# Side-chain variants of a nanobody designed against a DUF7660 family protein

The target was a DUF7660 family protein from Burkholderia, possibly a single domain of it. Its binding site was largely helical, with aromatic side chains alongside polar and charged loop residues. All structures and binding effects described here were computed, not measured.

Target sequence: MELSELVSRIESKEELADFVGQLLKDLEENRAEWENQTLERFLLAMESWIRSMDSFYKNTNQEVPVTPNWRTLGDILYAAKIYE

Starting nanobody (VHH) sequence: EVQLVESGGGVVQPGGSLRLSCAASGFFYFILRSYWYRQAAGIERELIASISSRGKIEYVDSVKGRFTISRDNSENTMYLQMNSLRAEDTGLYYCTAKVLYTNDLGGLGVKYYWGQGTLVTVSS

Predicted starting complex, target first:
């Protein structure tokens, strides 16, 4: 199952933990496909995403997360891989 | 849906300049990176420049120092300033956007959109 599909199914902390495990495995196996391959780049992308993410939810006709849930945390982690 | 519309193409002499624009319109999208490609007759489409949402810029060697990509932060518009134009720069210029959006399952997904192209002719 693709990472984007996995993240969309997160409803619990257990599923979030499983997703983080799959994200690590993806980094180990497909590093060249990661925009943000180092801890420093990952954290910078994460910070930048968190600061701007409301526009994504608005622009995709989704509720902006005022109170983050487990899925919101998964979205942040996946965005940290790809945000550029 | 995102729509990309290029403008600014035309006919110029060698050594001349043109400024291309790429206007993005639509709702529900976040642009991760924007690109300029060009295609001369009978040749495969070539990536020539790109700029990320975070401002990281890349050029192919053949245009470095002559072309400048930029973005208007407020208008969802990207530009390509082309100086010192040469005959080999003749071609159809396309803009492309890599867009982050919700996939069919409500998760984050990536999609690419292409404009229709604007023609640049550098004639001696």

Numbering is sequential along each chain and follows no antibody scheme. Initially, the binder's CDR1 and CDR3 loops covered target aromatics including Trp49, Phe56, Tyr78 and Tyr83, while all three CDRs met the target's Glu84. Each trial edited the best design so far, called the parent, and was compared with it.

## 1. Leucine 108 to methionine

For leucine 108 to methionine, in CDR3, the model predicted improved binding. Leucine had rested against target Phe56, Asp75, Tyr78 and Ala79. Methionine gave up Ala79 but reached Trp49 and hydrogen-bonded to Tyr78 through its backbone. Its longer, flexible side chain probably fitted this aromatic surface more closely. The edit was carried forward.

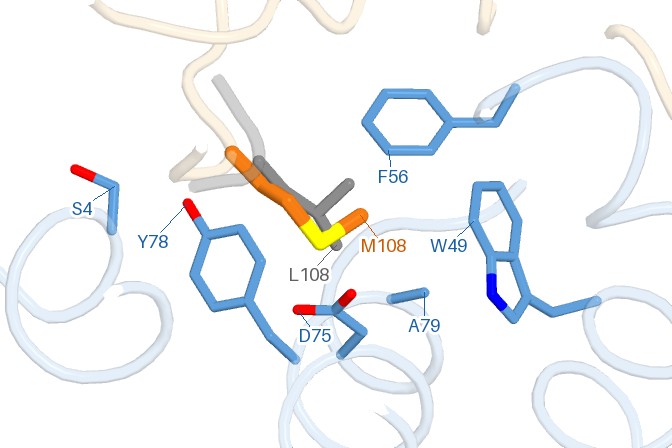
Leucine 108 to methionine, with the old side chain in gray, the new in orange, and target residues including Trp49, Phe56 and Tyr78 in blue. Dashes in these pictures mark polar contacts in a single prediction; a bond that most other predictions lack is treated as absent in the text.

## 2. Arginine 33 to methionine

Changing arginine 33 to methionine, in CDR1, left a far weaker predicted binder. Methionine still touched target Glu84 but could not form arginine's salt bridge, suggesting that the charge mattered. Binder Phe30 also lost touch with target Trp49 and Phe56. The parent was retained.

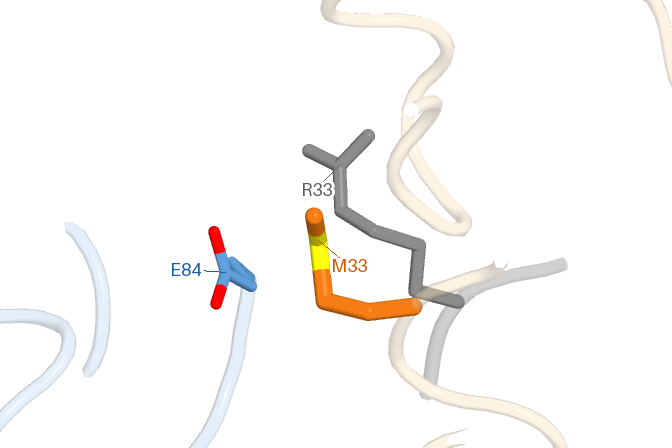
Arginine 33 to methionine, beside target Glu84.

## 3. Arginine 33 to glycine and serine 52 to aspartate

With arginine 33 changed to glycine and CDR2 serine 52 to aspartate, predicted binding deteriorated sharply. Both original residues had engaged target Glu84, and the variant could not be placed reliably. Removing a positive charge and adding a negative one near a glutamate was plausibly unfavorable, but the effects could not be separated. Neither edit was kept.

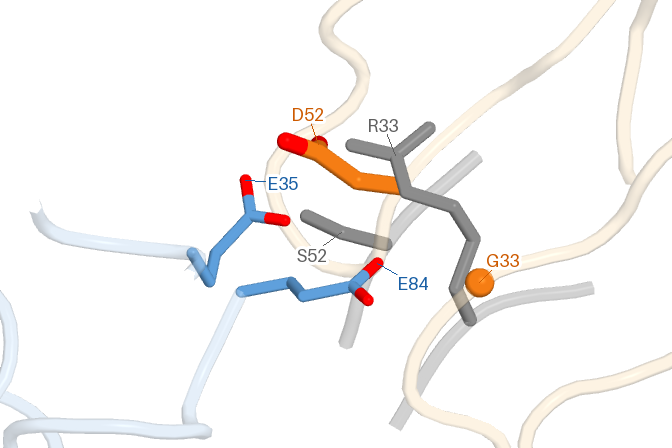
Arginine 33 to glycine and serine 52 to aspartate, with target Glu35 and Glu84.

## 4. Serine 52 to tyrosine

When serine 52 was changed to tyrosine, computed affinity fell. Serine's hydrogen bond to the backbone of target Glu84 disappeared, as did the salt bridges from binder Arg33 and Lys98 to that glutamate. The rigid ring still touched Glu84 and may have crowded out its partners. Serine was retained.

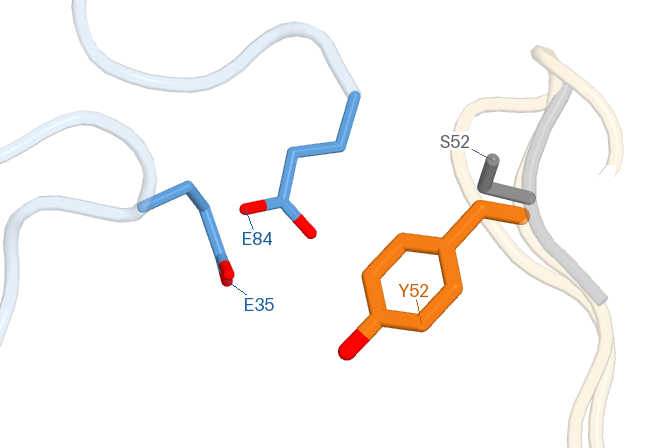
Serine 52 to tyrosine, with target Glu35 and Glu84.

## 5. Phenylalanine 28 to glycine and methionine 108 to tyrosine

According to the structural model, changing phenylalanine 28 to glycine and methionine 108 to tyrosine increased binding. In CDR1, glycine preserved the backbone hydrogen bond to target Asn59 but shed contacts with Thr60 and Asn61. The tyrosine lost target Trp49 and the hydrogen bond to Tyr78, while adding contact with Val7 and hydrogen bonds to Ser4, Arg71 and Asp75. Those additions may explain the gain, although neither edit could be credited alone. Both were carried forward.

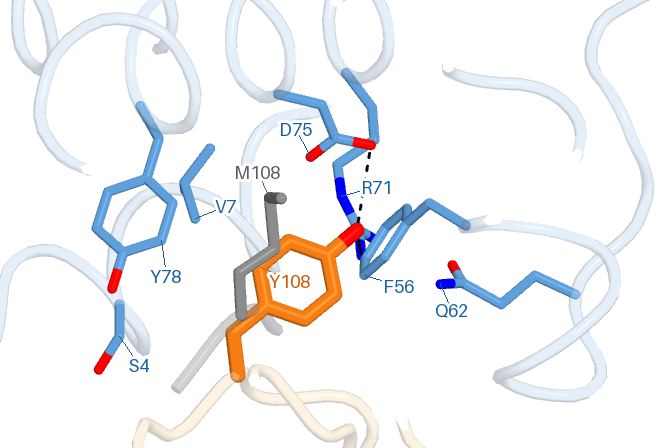
Methionine 108 to tyrosine, with target residues including Ser4, Val7, Arg71 and Asp75.

## 6. Tyrosine 108 to leucine

There was reason to expect weaker binding from tyrosine 108 to leucine. Leucine stayed against target Phe56, Asp75 and Tyr78 but lost Val7 and the hydrogen bonds to Arg71 and Asp75. It presumably filled less of the site. Tyrosine was retained.

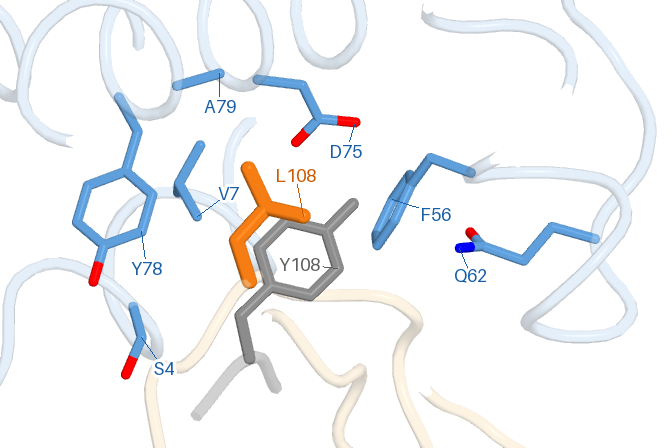
Tyrosine 108 to leucine, with target residues including Val7, Phe56, Asp75 and Tyr78.

## 7. Serine 53 to tryptophan

The model indicated impaired binding for serine 53 to tryptophan, in CDR2. The indole lay against target Tyr83, but binder residues 53 and 54 lost their backbone hydrogen bonds to target Glu84, and binder Leu32 left Tyr83. The bulk apparently disturbed a close backbone pairing. The edit was dropped.

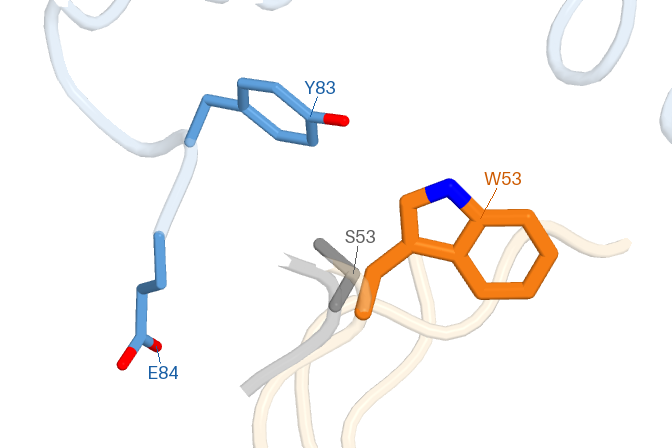
Serine 53 to tryptophan, beside target Tyr83 and Glu84.

## 8. Leucine 100 to tyrosine

Changing leucine 100 to tyrosine, in CDR3, left a binder predicted to be about equally good. The ring kept target Phe56 and Ile82 and added Trp49 and Tyr78, while binder Tyr29 lost its backbone hydrogen bond to target Asn59. These changes may have offset each other. The parent was retained.

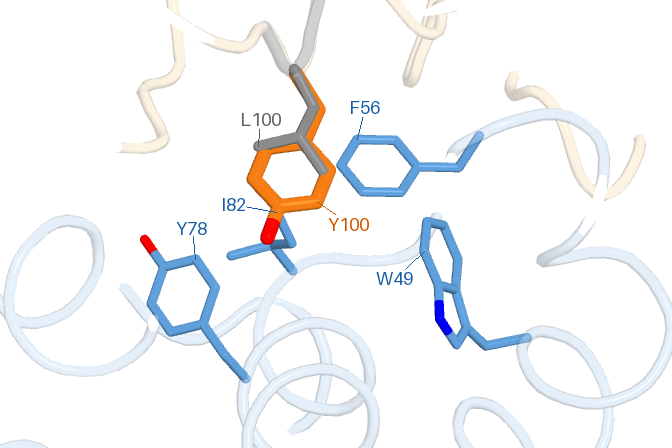
Leucine 100 to tyrosine, among target Trp49, Phe56, Tyr78 and Ile82.

## 9. Tyrosine 108 to threonine

With tyrosine 108 changed to threonine, modelled binding deteriorated greatly. Only a hydrogen bond from the residue's backbone to target Ser4 remained at this position. The short, polar side chain probably could not reach the target's Phe56 and Tyr78. The edit was dropped.

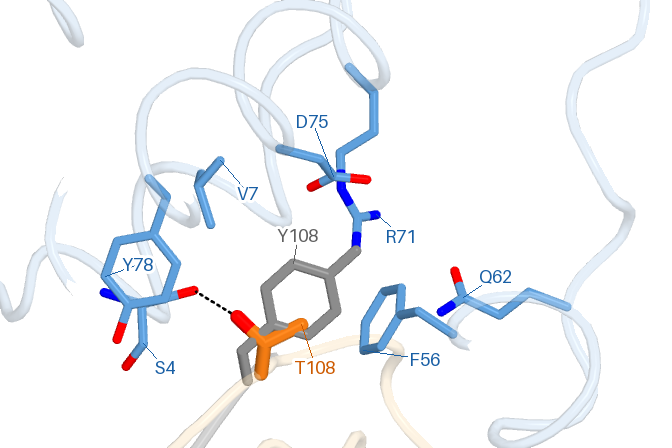
Tyrosine 108 to threonine, with target residues including Ser4, Phe56 and Tyr78.

## 10. Phenylalanine 30 to leucine and glycine 109 to leucine

When phenylalanine 30 was changed to leucine and glycine 109 to leucine, predicted affinity fell. In CDR1, Leu30 kept target Trp49 and Phe56 but lost Ser55 and Tyr83. Position 109, in CDR3, made no persistent target contact before or after. Loss of the ring was a plausible cause, but so was reduced loop flexibility without glycine. Neither edit was kept.

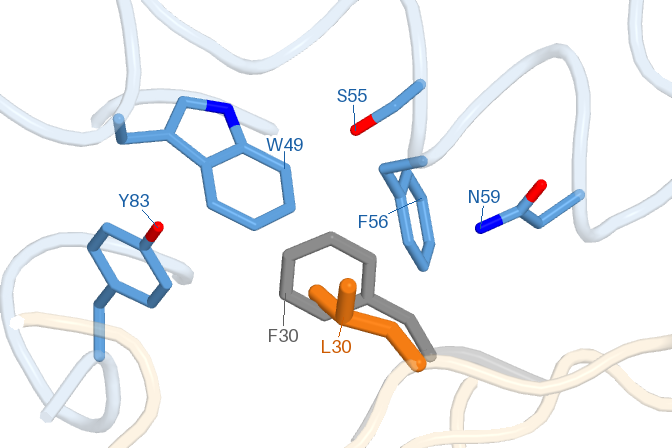
Phenylalanine 30 to leucine, with target residues including Trp49, Ser55, Phe56 and Tyr83.

## 11. Tyrosine 108 to methionine and valine 110 to proline

In the model, tyrosine 108 to methionine combined with valine 110 to proline decreased binding. Methionine regained target Trp49 but lost Val7 and the hydrogen bonds to Arg71 and Asp75. Binder position 110 only grazed the target in either form, although proline might have constrained CDR3. The contributions were unresolved, and the parent was retained.

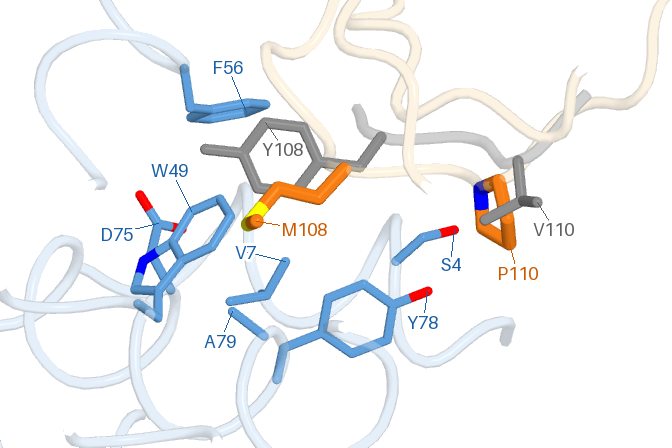
Tyrosine 108 to methionine and valine 110 to proline, with target residues including Val7, Trp49 and Tyr78.

## 12. Leucine 32 to aspartate

Leucine 32 to aspartate, in CDR1, was expected to make binding much weaker. Leucine had nestled against target Ile82 and Tyr83, whereas the variant yielded no dependable bound arrangement. Burying a carboxylate against those side chains would probably be costly. The edit was dropped.

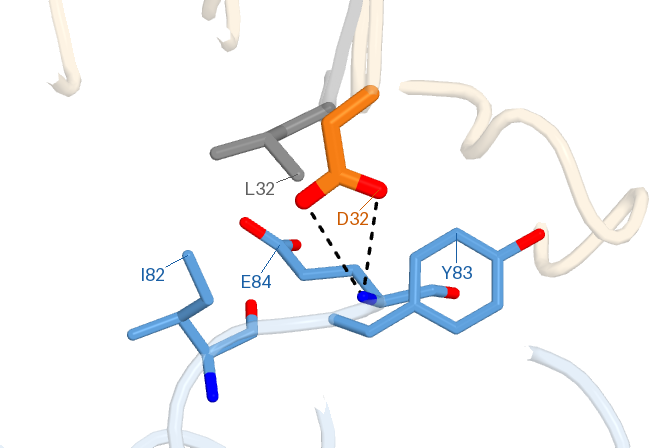
Leucine 32 to aspartate, with target Ile82, Tyr83 and Glu84.

## 13. Leucine 32 to valine

For leucine 32 to valine, the model predicted severely impaired binding. Valine touched target Tyr83 and Glu84 but no longer Ile82. Leucine's length and shape therefore seemed to matter beyond hydrophobicity, although this modest shift did not fully explain so large a loss. Leucine was retained.

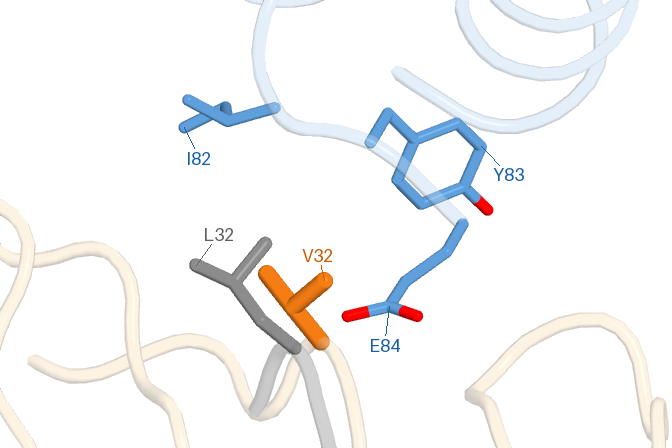
Leucine 32 to valine, with target Ile82, Tyr83 and Glu84.

## 14. Arginine 33 to tyrosine and threonine 102 to arginine

Changing arginine 33 to tyrosine and threonine 102 to arginine left a far weaker predicted binder. Tyrosine hydrogen-bonded to target Glu84, which lost its salt bridges to binder residues 33 and 98. In CDR3, the new arginine exchanged target Thr60 for Gln62 and approached the like-charged Arg71. Lost attraction and added repulsion could both have contributed. Neither edit was kept.

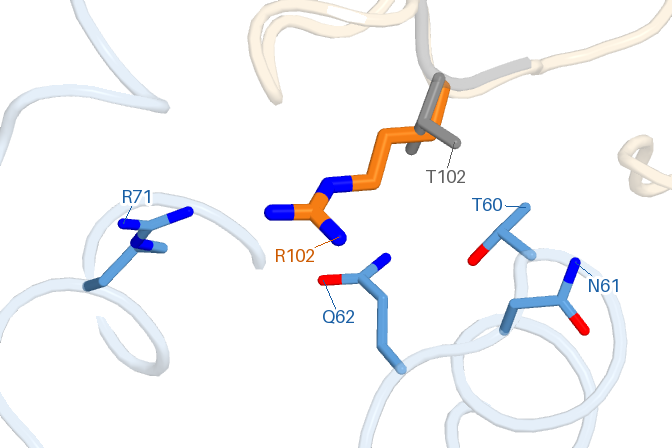
Threonine 102 to arginine, with target Thr60, Asn61, Gln62 and Arg71.

## 15. Serine 52 to lysine

With serine 52 changed to lysine, computed binding held roughly steady. Lysine traded the hydrogen bond to target Glu84 for a salt bridge to Glu35, while lying near the positive Arg41. Unlike tyrosine, this flexible side chain left the Glu84 salt bridges intact, which may explain its tolerance. The parent was retained.

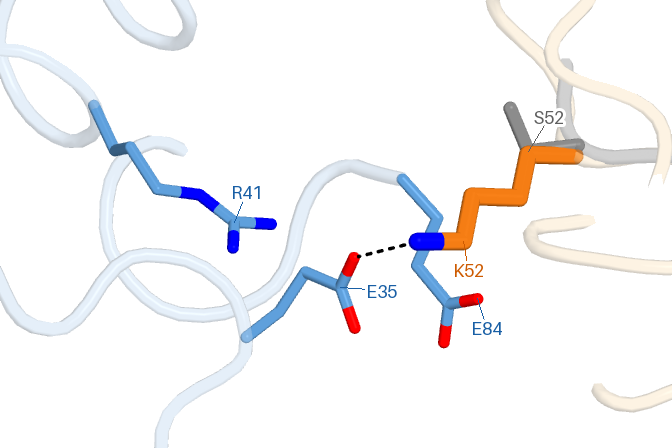
Serine 52 to lysine, with target Glu35, Arg41 and Glu84.

## 16. Threonine 102 to isoleucine

When threonine 102 was changed to isoleucine, predicted affinity stayed about the same. Isoleucine, also beta-branched, maintained contact with target Thr60 and added Gln62, suggesting that the hydroxyl was dispensable. The edit was not carried forward.

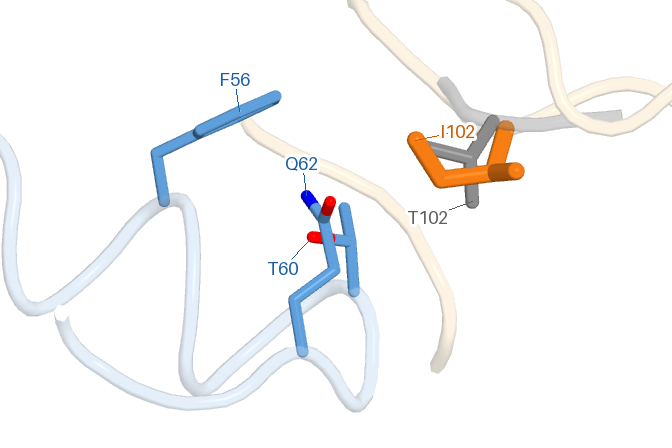
Threonine 102 to isoleucine, with target Phe56, Thr60 and Gln62.

## 17. Glycine 28 to aspartate and serine 52 to aspartate

According to the model, glycine 28 to aspartate together with serine 52 to aspartate greatly decreased binding. The original residues had hydrogen-bonded to the backbones of target Asn59 and Glu84, respectively, and the variant's placement was uncertain. As in trial 3, repulsion between binder Asp52 and target Glu84 was plausible, but that edit was not tested alone. The parent was retained.

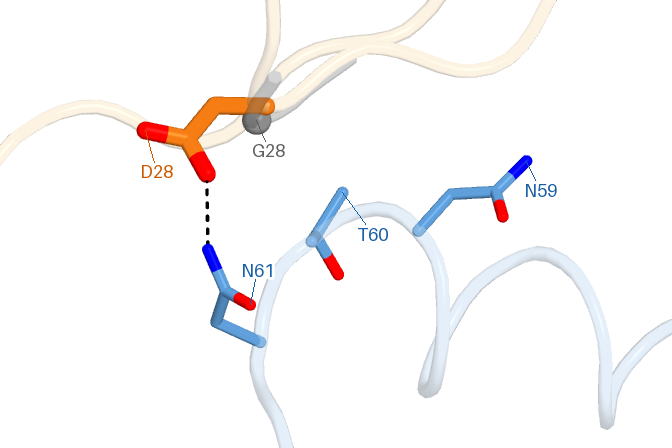
Glycine 28 to aspartate, with target Asn59, Thr60 and Asn61.

## 18. Tyrosine 108 to tryptophan

There was reason to expect stronger binding from tyrosine 108 to tryptophan. Tryptophan gave up the hydrogen bonds to target Arg71 and Asp75, but kept tyrosine's other contacts and added Trp49, Ala79 and Ile82. Broad nonpolar coverage apparently outweighed those bonds. Elsewhere, binder Ser53 gained a hydrogen bond to target Tyr83, and binder Leu100 regained target Trp49. The edit was carried forward.

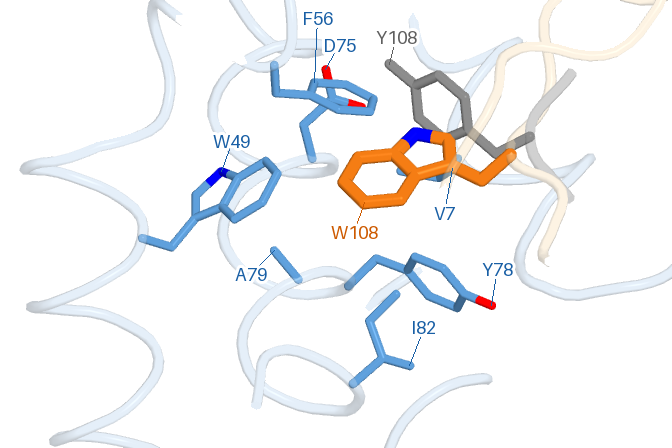
Tyrosine 108 to tryptophan, among target residues including Trp49, Phe56, Tyr78, Ala79 and Ile82.

## 19. Phenylalanine 27 to arginine

The model gave essentially unaltered binding for phenylalanine 27 to arginine, in CDR1. Phenylalanine had only brushed target Asn59, and arginine made no lasting contact, consistent with a peripheral position. The parent was retained.

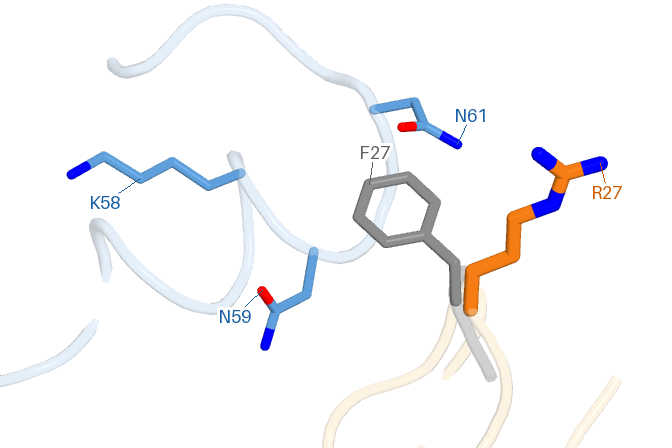
Phenylalanine 27 to arginine, with target Lys58, Asn59 and Asn61.

## Final design and target preferences

The best design came from trial 18 and differed from the start by phenylalanine 28 to glycine and leucine 108 to tryptophan. It was predicted to bind far better than the start, and its interface was modelled with confidence.

Final sequence: EVQLVESGGGVVQPGGSLRLSCAASGFGYFILRSYWYRQAAGIERELIASISSRGKIEYVDSVKGRFTISRDNSENTMYLQMNSLRAEDTGLYYCTAKVLYTNDLGGWGVKYYWGQGTLVTVSS

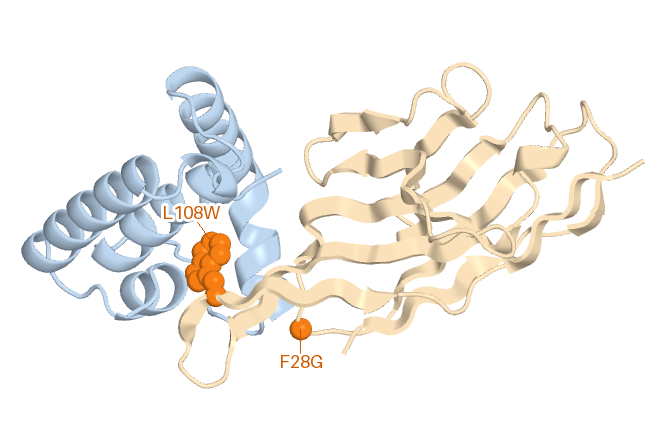
The final complex, with the target in pale blue, the binder in pale orange, and side chains differing from the start as orange spheres.

The predictions favored a large aromatic at binder position 108, against the helical surface around target Trp49, Phe56 and Tyr78. Tryptophan surpassed tyrosine, both tyrosine and methionine surpassed leucine, and threonine fared poorly. Binder Phe30, Leu32 and Leu100 completed the nonpolar interface. Position 100 tolerated tyrosine, whereas position 32 accepted neither valine nor aspartate.

Around target Glu84, the predictions favored positive partners at binder Arg33 and Lys98, a small residue at 53 that preserved backbone pairing, and serine or flexible lysine at 52. Toward the edge, glycine sufficed for the backbone hydrogen bond at binder position 28, while 27 tolerated arginine and 102 tolerated isoleucine. The changes to avoid, by these predictions, were shrinking binder residues 32 or 108, replacing Arg33, placing bulky rings at 52 or 53 and, on the evidence of paired edits only, introducing aspartate at 52.